# Exploring a minibinder for a response regulatory domain

The binder covers an exposed strand edge, the helix beside it and nearby loops on its target, a response regulatory domain-containing protein from Actinomycetes. All structures here are computer models, and all binding effects are predicted from them rather than measured.

Target sequence: MTMDAPHVLVVEDEQDVSNLLSQHLRGLGCRVDVAATGEGGMERAFADPPDLAIVDILLPGIDGREVIRRLRADDRTSGCRIAVFSVLDPQDLTDLAADAMLAKPFRRAAVAQLVDSFARRPEED

Starting binder: DYYQNKYIRFFTEEDKEKNIVTFRAYDAKKGELIFQLTLGKNFPGVSEESIKRTREILLEDAIEEVKSQ

The binder has 69 residues, so any higher number belongs to the target. Its fourth strand pairs with the target through backbone hydrogen bonds from Gln36, Thr38 and Gly40 to Ala103, Met101 and Asp99. The following loop reaches Ser117, while the binder's helix lies against Arg107, Ala109, Ala110 and Gln113.

Each candidate makes replacements in the parent, the best binder so far, and takes its place only if predicted to be better.

## 1. Lys18→Tyr

Does Lys18→Tyr weaken or strengthen association with the target?

Prediction: It does neither. This loop position trades contact with Thr94 for Gln91. Ile20 takes over from Gln36 against Pro90, and the pairing strand loses some other packing, so gains and losses may cancel.

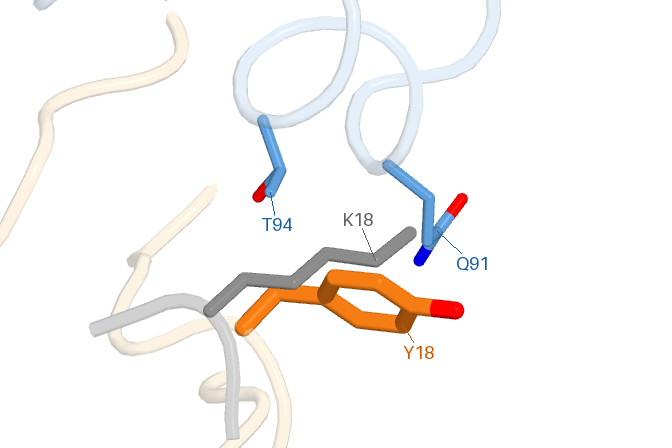
Lys18→Tyr near target Gln91 and Thr94, with the old side chain gray, the new one orange and target residues blue. These views use one predicted model apiece and draw its polar contacts as dashes; only those that persist from model to model count as bonds in the text.

## 2. Gly45→Arg and Ile57→Leu

Gly45→Arg with Ile57→Leu: good idea or bad idea?

Prediction: Bad idea; modelled binding drops. In the loop, Arg45 keeps the backbone hydrogen bond to Ser117 and adds packing against Asp116 and Ser117. In the helix, Leu57 only grazes Gln113, where isoleucine rested. Either replacement could be responsible.

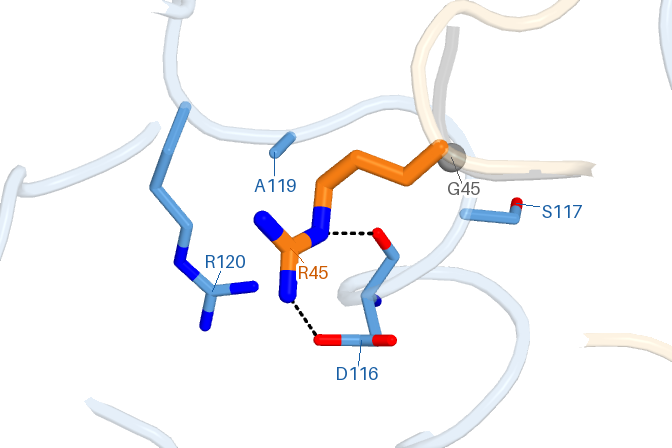
Gly45→Arg beside target Asp116, Ser117, Ala119 and Arg120.

## 3. Leu37→Lys and Asp61→Val

Do Leu37→Lys and Asp61→Val undermine what the parent does well?

Prediction: Yes, severely. In the parent, strand residue Leu37 lies against Ala110 and Gln113, and helix residue Asp61 forms a salt bridge with Arg107. The candidate cannot be placed reliably, but burying a charge while removing a salt bridge is a plausible cause.

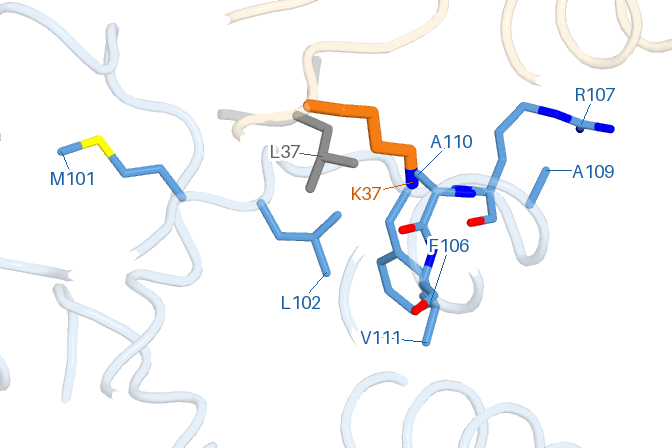
Leu37→Lys, overlaid on the parent's pose, near target Leu102, Arg107 and Ala110.

## 4. Gly45→Tyr

Is the effect of Gly45→Tyr on affinity positive, negative or null?

Prediction: Positive. Glycine offers only a backbone hydrogen bond to Ser117. Tyrosine keeps it and settles against Ser117, Phe118, Ala119 and Arg120, probably helping by covering the end of the target helix. This candidate becomes the parent.

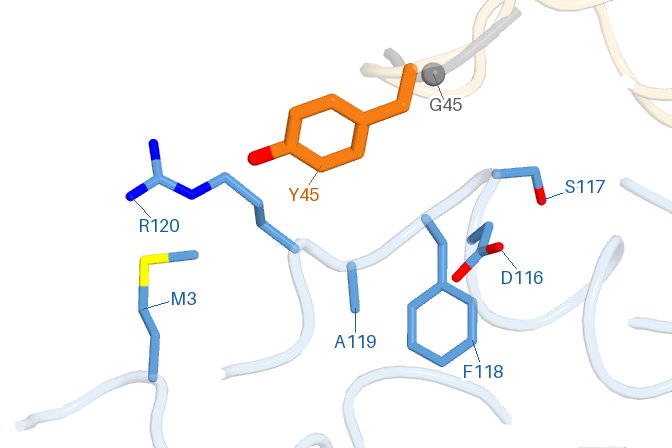
Gly45→Tyr with target Ser117, Phe118, Ala119 and Arg120.

## 5. Lys18→Ile and Asn42→Phe

Do Lys18→Ile and Asn42→Phe make a stronger binder than the parent?

Prediction: No, a weaker one. Both original loop residues only skim the target. Ile18 now meets Gln91, Phe42 meets Asp99, and Ile20 reaches Pro90. Greasy groups may deprive the polar partners of water, though the added contacts alone do not explain the loss.

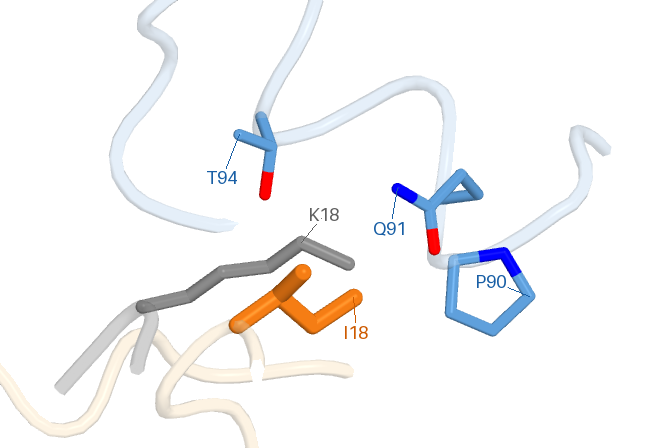
Lys18→Ile near target Pro90, Gln91 and Thr94.

## 6. Phe43→Leu

Does Phe43→Leu make the binder stick better?

Prediction: Yes, computed binding improves. The smaller loop residue keeps contact with Arg81, Asp99 and Ser117 but gives up Ala100 and Phe118. Leu37 gains packing against Leu114, and Asp61 against Arg107, suggesting that the binder seats more comfortably. Leu43 joins Tyr45 in the parent.

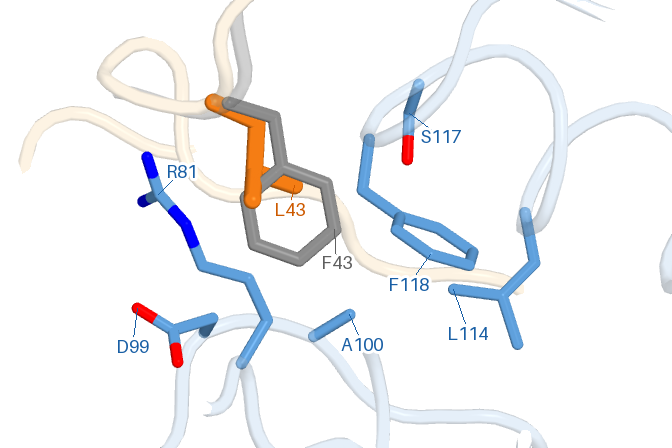
Phe43→Leu among target Arg81, Asp99, Ala100, Ser117 and Phe118.

## 7. Gly40→Asn

Does Gly40→Asn loosen or tighten the association?

Prediction: Neither. The strand's backbone hydrogen bond to Asp99 survives, and asparagine adds packing on the same residue. Contacts elsewhere come and go without evident benefit.

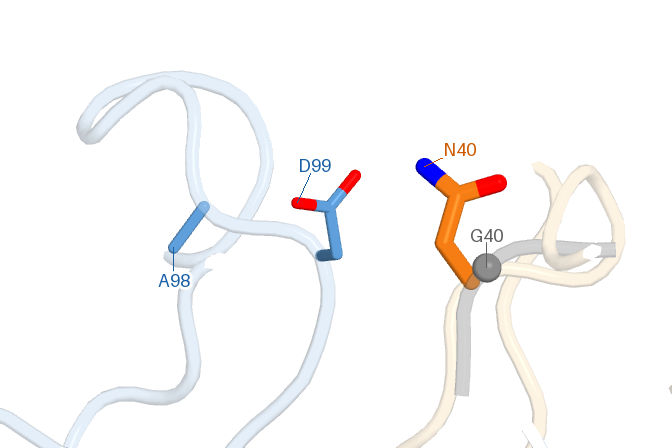
Gly40→Asn beside target Ala98 and Asp99.

## 8. Ile34→Val

Is Ile34→Val a good or bad idea for binding?

Prediction: Neither, really; binding is expected to hold steady. Both branched side chains rest against Arg107 from the pairing strand, so isoleucine's extra carbon appears dispensable.

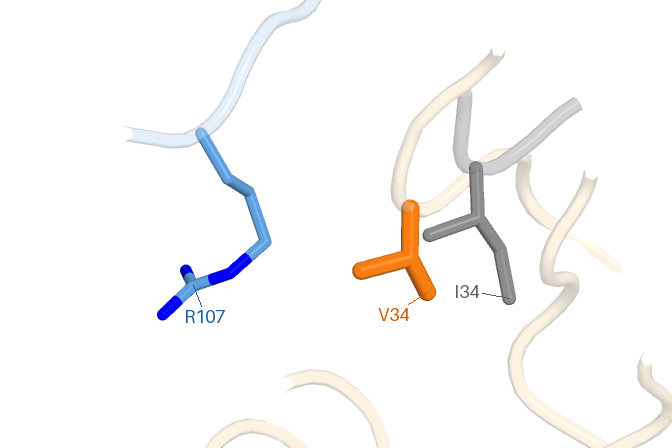
Ile34→Val beside target Arg107.

## 9. Gln36→Arg

Does Gln36→Arg undermine the parent's hold on the target?

Prediction: No, it keeps pace. Arginine preserves this strand position's Pro90 contact and backbone bond to Ala103. It also leans on Ala103 and hydrogen-bonds to the Leu88 backbone, gains perhaps offset by the cost of ordering a long side chain.

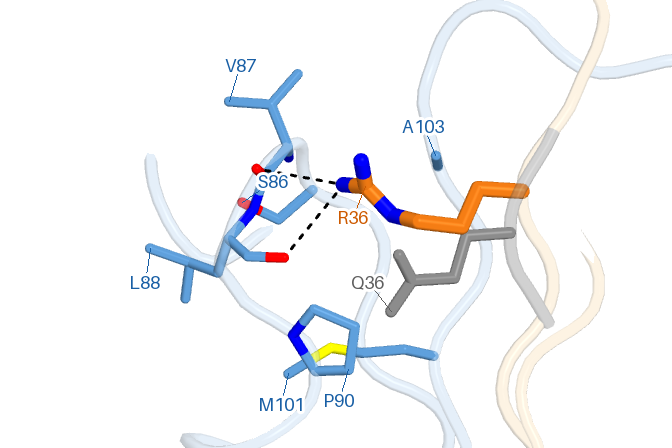
Gln36→Arg with target Leu88, Pro90 and Ala103.

## 10. Lys18→Ala and Asn42→Arg

Is the combined effect of Lys18→Ala and Asn42→Arg positive, negative or null?

Prediction: Null. Alanine, like lysine, merely brushes Thr94. Arg42 finds no lasting partner where asparagine grazed Arg81. Neither loop position seems to contribute much before or after.

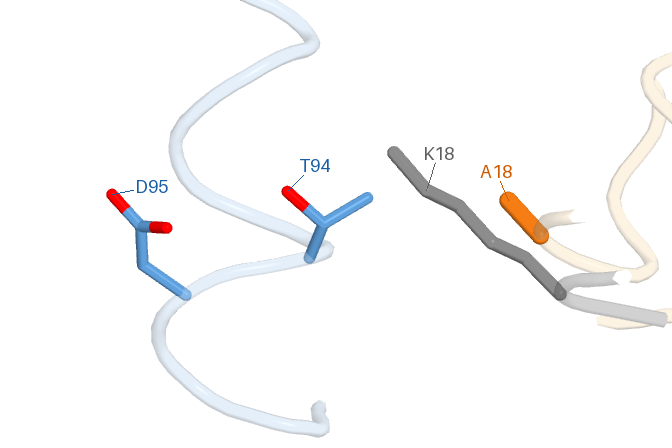
Lys18→Ala near target Thr94 and Asp95.

## 11. Tyr45→Gly and Thr54→Trp

Is the candidate with Tyr45→Gly and Thr54→Trp a stronger binder?

Prediction: No, weaker. Gly45 retains only the backbone bond to Ser117. On the helix, Trp54 keeps threonine's hydrogen bond and packing with Gln113 and adds Asp116 and Ser117, while Ile57 loses Gln113. Removing tyrosine probably hurts, given candidate 4, but tryptophan's own effect is unresolved.

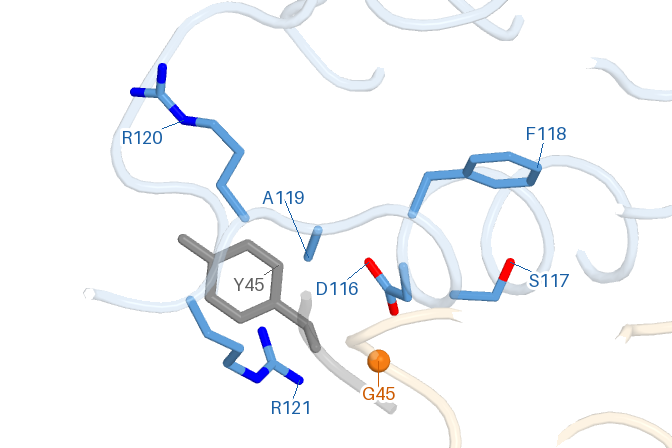
Tyr45→Gly beside target Ser117, Phe118, Ala119 and Arg120.

## 12. Val46→Met

Would Val46→Met help the binder stick?

Prediction: No, binding stays roughly where it was. Either loop residue touches Ser117, and the longer methionine finds no further partner. Elsewhere, Leu37 shifts from Leu114 to Leu102, and Pro44 picks up Arg81.

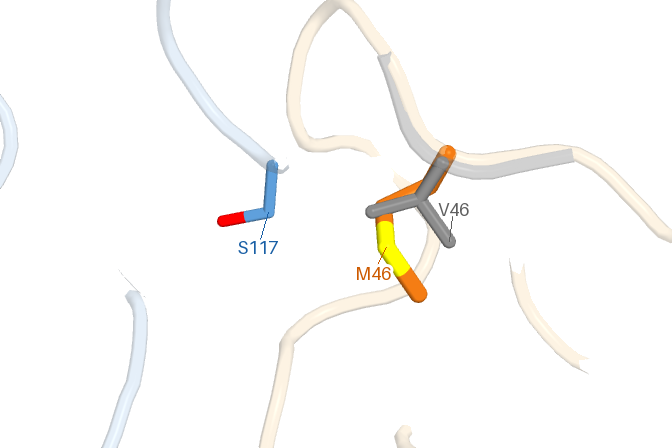
Val46→Met beside target Ser117.

## 13. Gln36→Glu

Does Gln36→Glu weaken or strengthen the association?

Prediction: It does neither. Packing moves from Pro90 to Ala103, and the backbone bond to Ala103 persists. With neutral, positive and negative residues faring alike, this strand position seems to work mainly through its backbone.

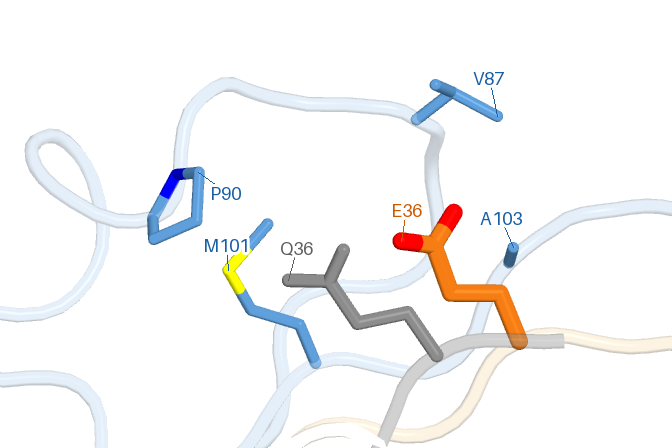
Gln36→Glu with target Val87, Pro90, Met101 and Ala103.

## 14. Thr38→Trp

Thr38→Trp: good idea or bad idea?

Prediction: Bad idea; modelled affinity falls. Tryptophan keeps threonine's backbone bond and packing with Met101 and spreads onto Thr94, Ala98, Asp99 and Ala100. Neighbouring Leu37, however, leaves Gln113 and Leu114 for Leu102. The bulky ring may shift the strand away from the target helix.

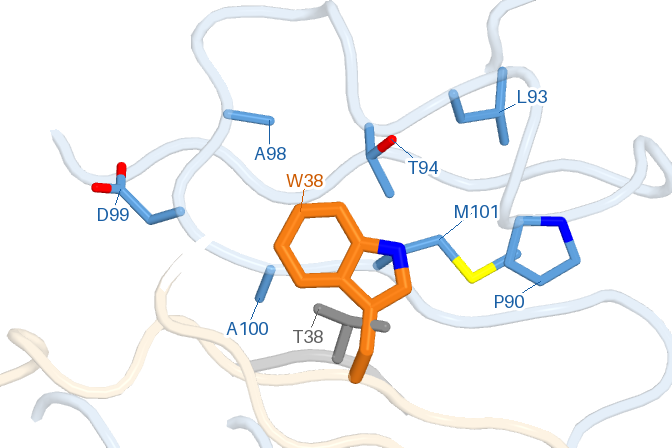
Thr38→Trp among target Thr94, Ala98, Asp99, Ala100 and Met101.

## 15. Lys18→Arg and Ile20→Leu

Do Lys18→Arg and Ile20→Leu undermine what the parent achieves?

Prediction: No, they build on it. Where lysine hardly reached Thr94, Arg18 lies against Pro90 and Gln91 and hydrogen-bonds to Gln91. On the third strand, Leu20 meets Pro90 and Leu93, where isoleucine had no stable contact, although Gln36 lets go of Pro90. The pair seems to suit this partly polar, partly hydrophobic patch. Neither can be credited alone, and both enter the parent.

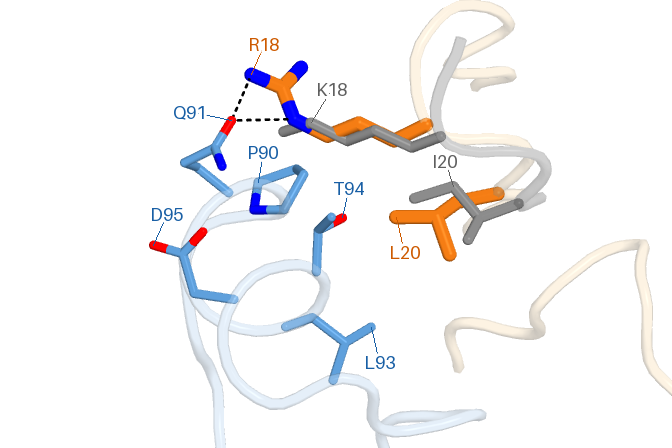
Lys18→Arg and Ile20→Leu with target Pro90, Gln91, Leu93 and Thr94.

## 16. Thr38→Met and Leu58→Ile

Do Thr38→Met and Leu58→Ile have a positive, negative or null effect on affinity?

Prediction: Strongly negative. Met38 keeps the strand's contacts with Met101, but helix residue Ile58 loses leucine's contacts with Ala109 and Ala110, retaining only Gln113. Arg18 and Leu20 also lose packing around Pro90. The fit appears disturbed on both sides of the strand, and either replacement could contribute.

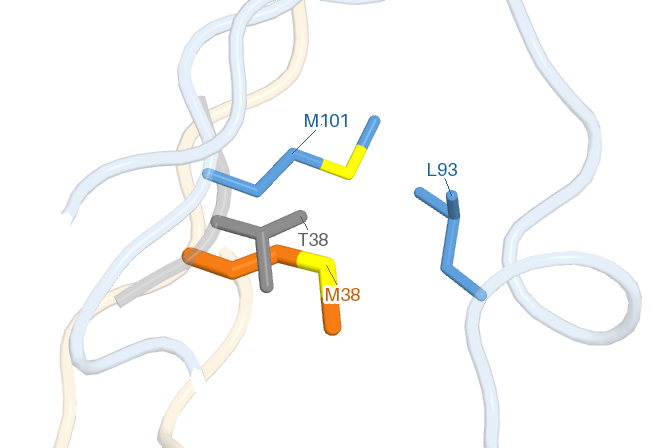
Thr38→Met near target Leu93 and Met101.

## 17. Ile34→Phe

Does Ile34→Phe give a stronger binder than the parent?

Prediction: No, weaker. The ring only skims Pro105 and Arg107, whereas isoleucine sat against Arg107. Thr38 gains Leu93, but Arg18 and Leu20 lose Pro90. Since valine is tolerated, a compact branched residue probably fits this strand position better.

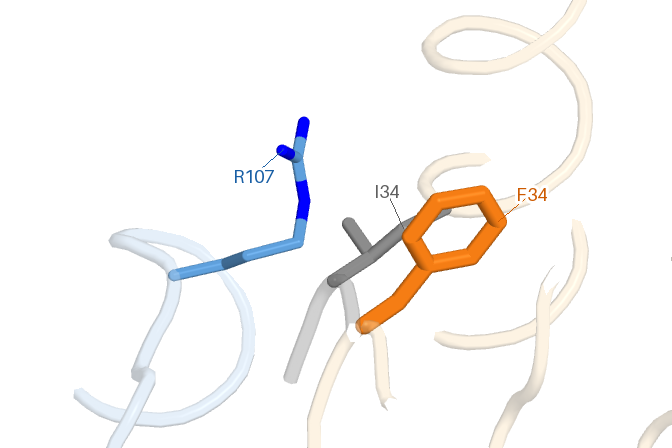
Ile34→Phe beside target Arg107.

## 18. Asn42→Asp

Does Asn42→Asp make the binder stick better?

Prediction: No, binding is about the same. Asparagine lightly touches Arg81, while aspartate puts a negative charge near Asp99. Any repulsion seems mild, perhaps because water screens this loop position.

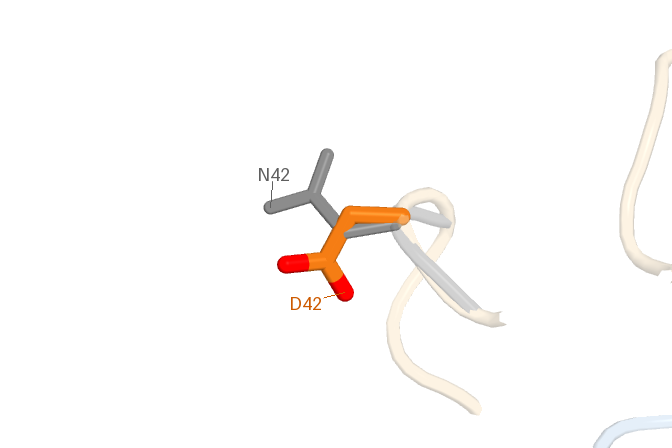
Asn42→Asp, with no target residue close enough to be drawn.

## Which design comes out ahead?

Candidate 15, carrying Lys18→Arg, Ile20→Leu, Phe43→Leu and Gly45→Tyr, is predicted to bind far better than the starting binder, and its interface is modelled with confidence.

Final binder: DYYQNKYIRFFTEEDKERNLVTFRAYDAKKGELIFQLTLGKNLPYVSEESIKRTREILLEDAIEEVKSQ

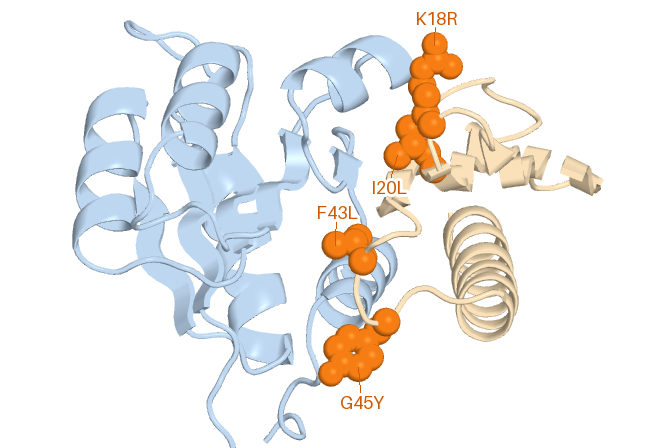
The whole final complex, with the target pale blue, the binder pale orange and the side chains that differ from the start as orange spheres.

## What does this target want from a binder?

The predictions favor a strand paired through the backbone at binder positions 36, 38 and 40, with hydrophobic Leu37, Leu39 and Leu58 facing the target helix. Thr54 and Ile57 meet Gln113, and acidic Asp61 and Glu65 form salt bridges with Arg107. Around that core, they favor tyrosine over glycine at 45, leucine over phenylalanine at 43, and Arg18 together with Leu20 on the Pro90 patch. Positions 36, 40 and 46 tolerate the replacements tried, without gain.

The predictions argue against large rings at 34 and 38, where isoleucine or valine and threonine, respectively, fare better. The largest computed losses come from Leu37→Lys with Asp61→Val and from Thr38→Met with Leu58→Ile, so those core positions deserve caution. Hydrophobic residues at 18 and 42 together are also disfavored, as is Arg45 with Leu57. Extra contact appears worthwhile only when it suits the local chemistry and leaves the core seated.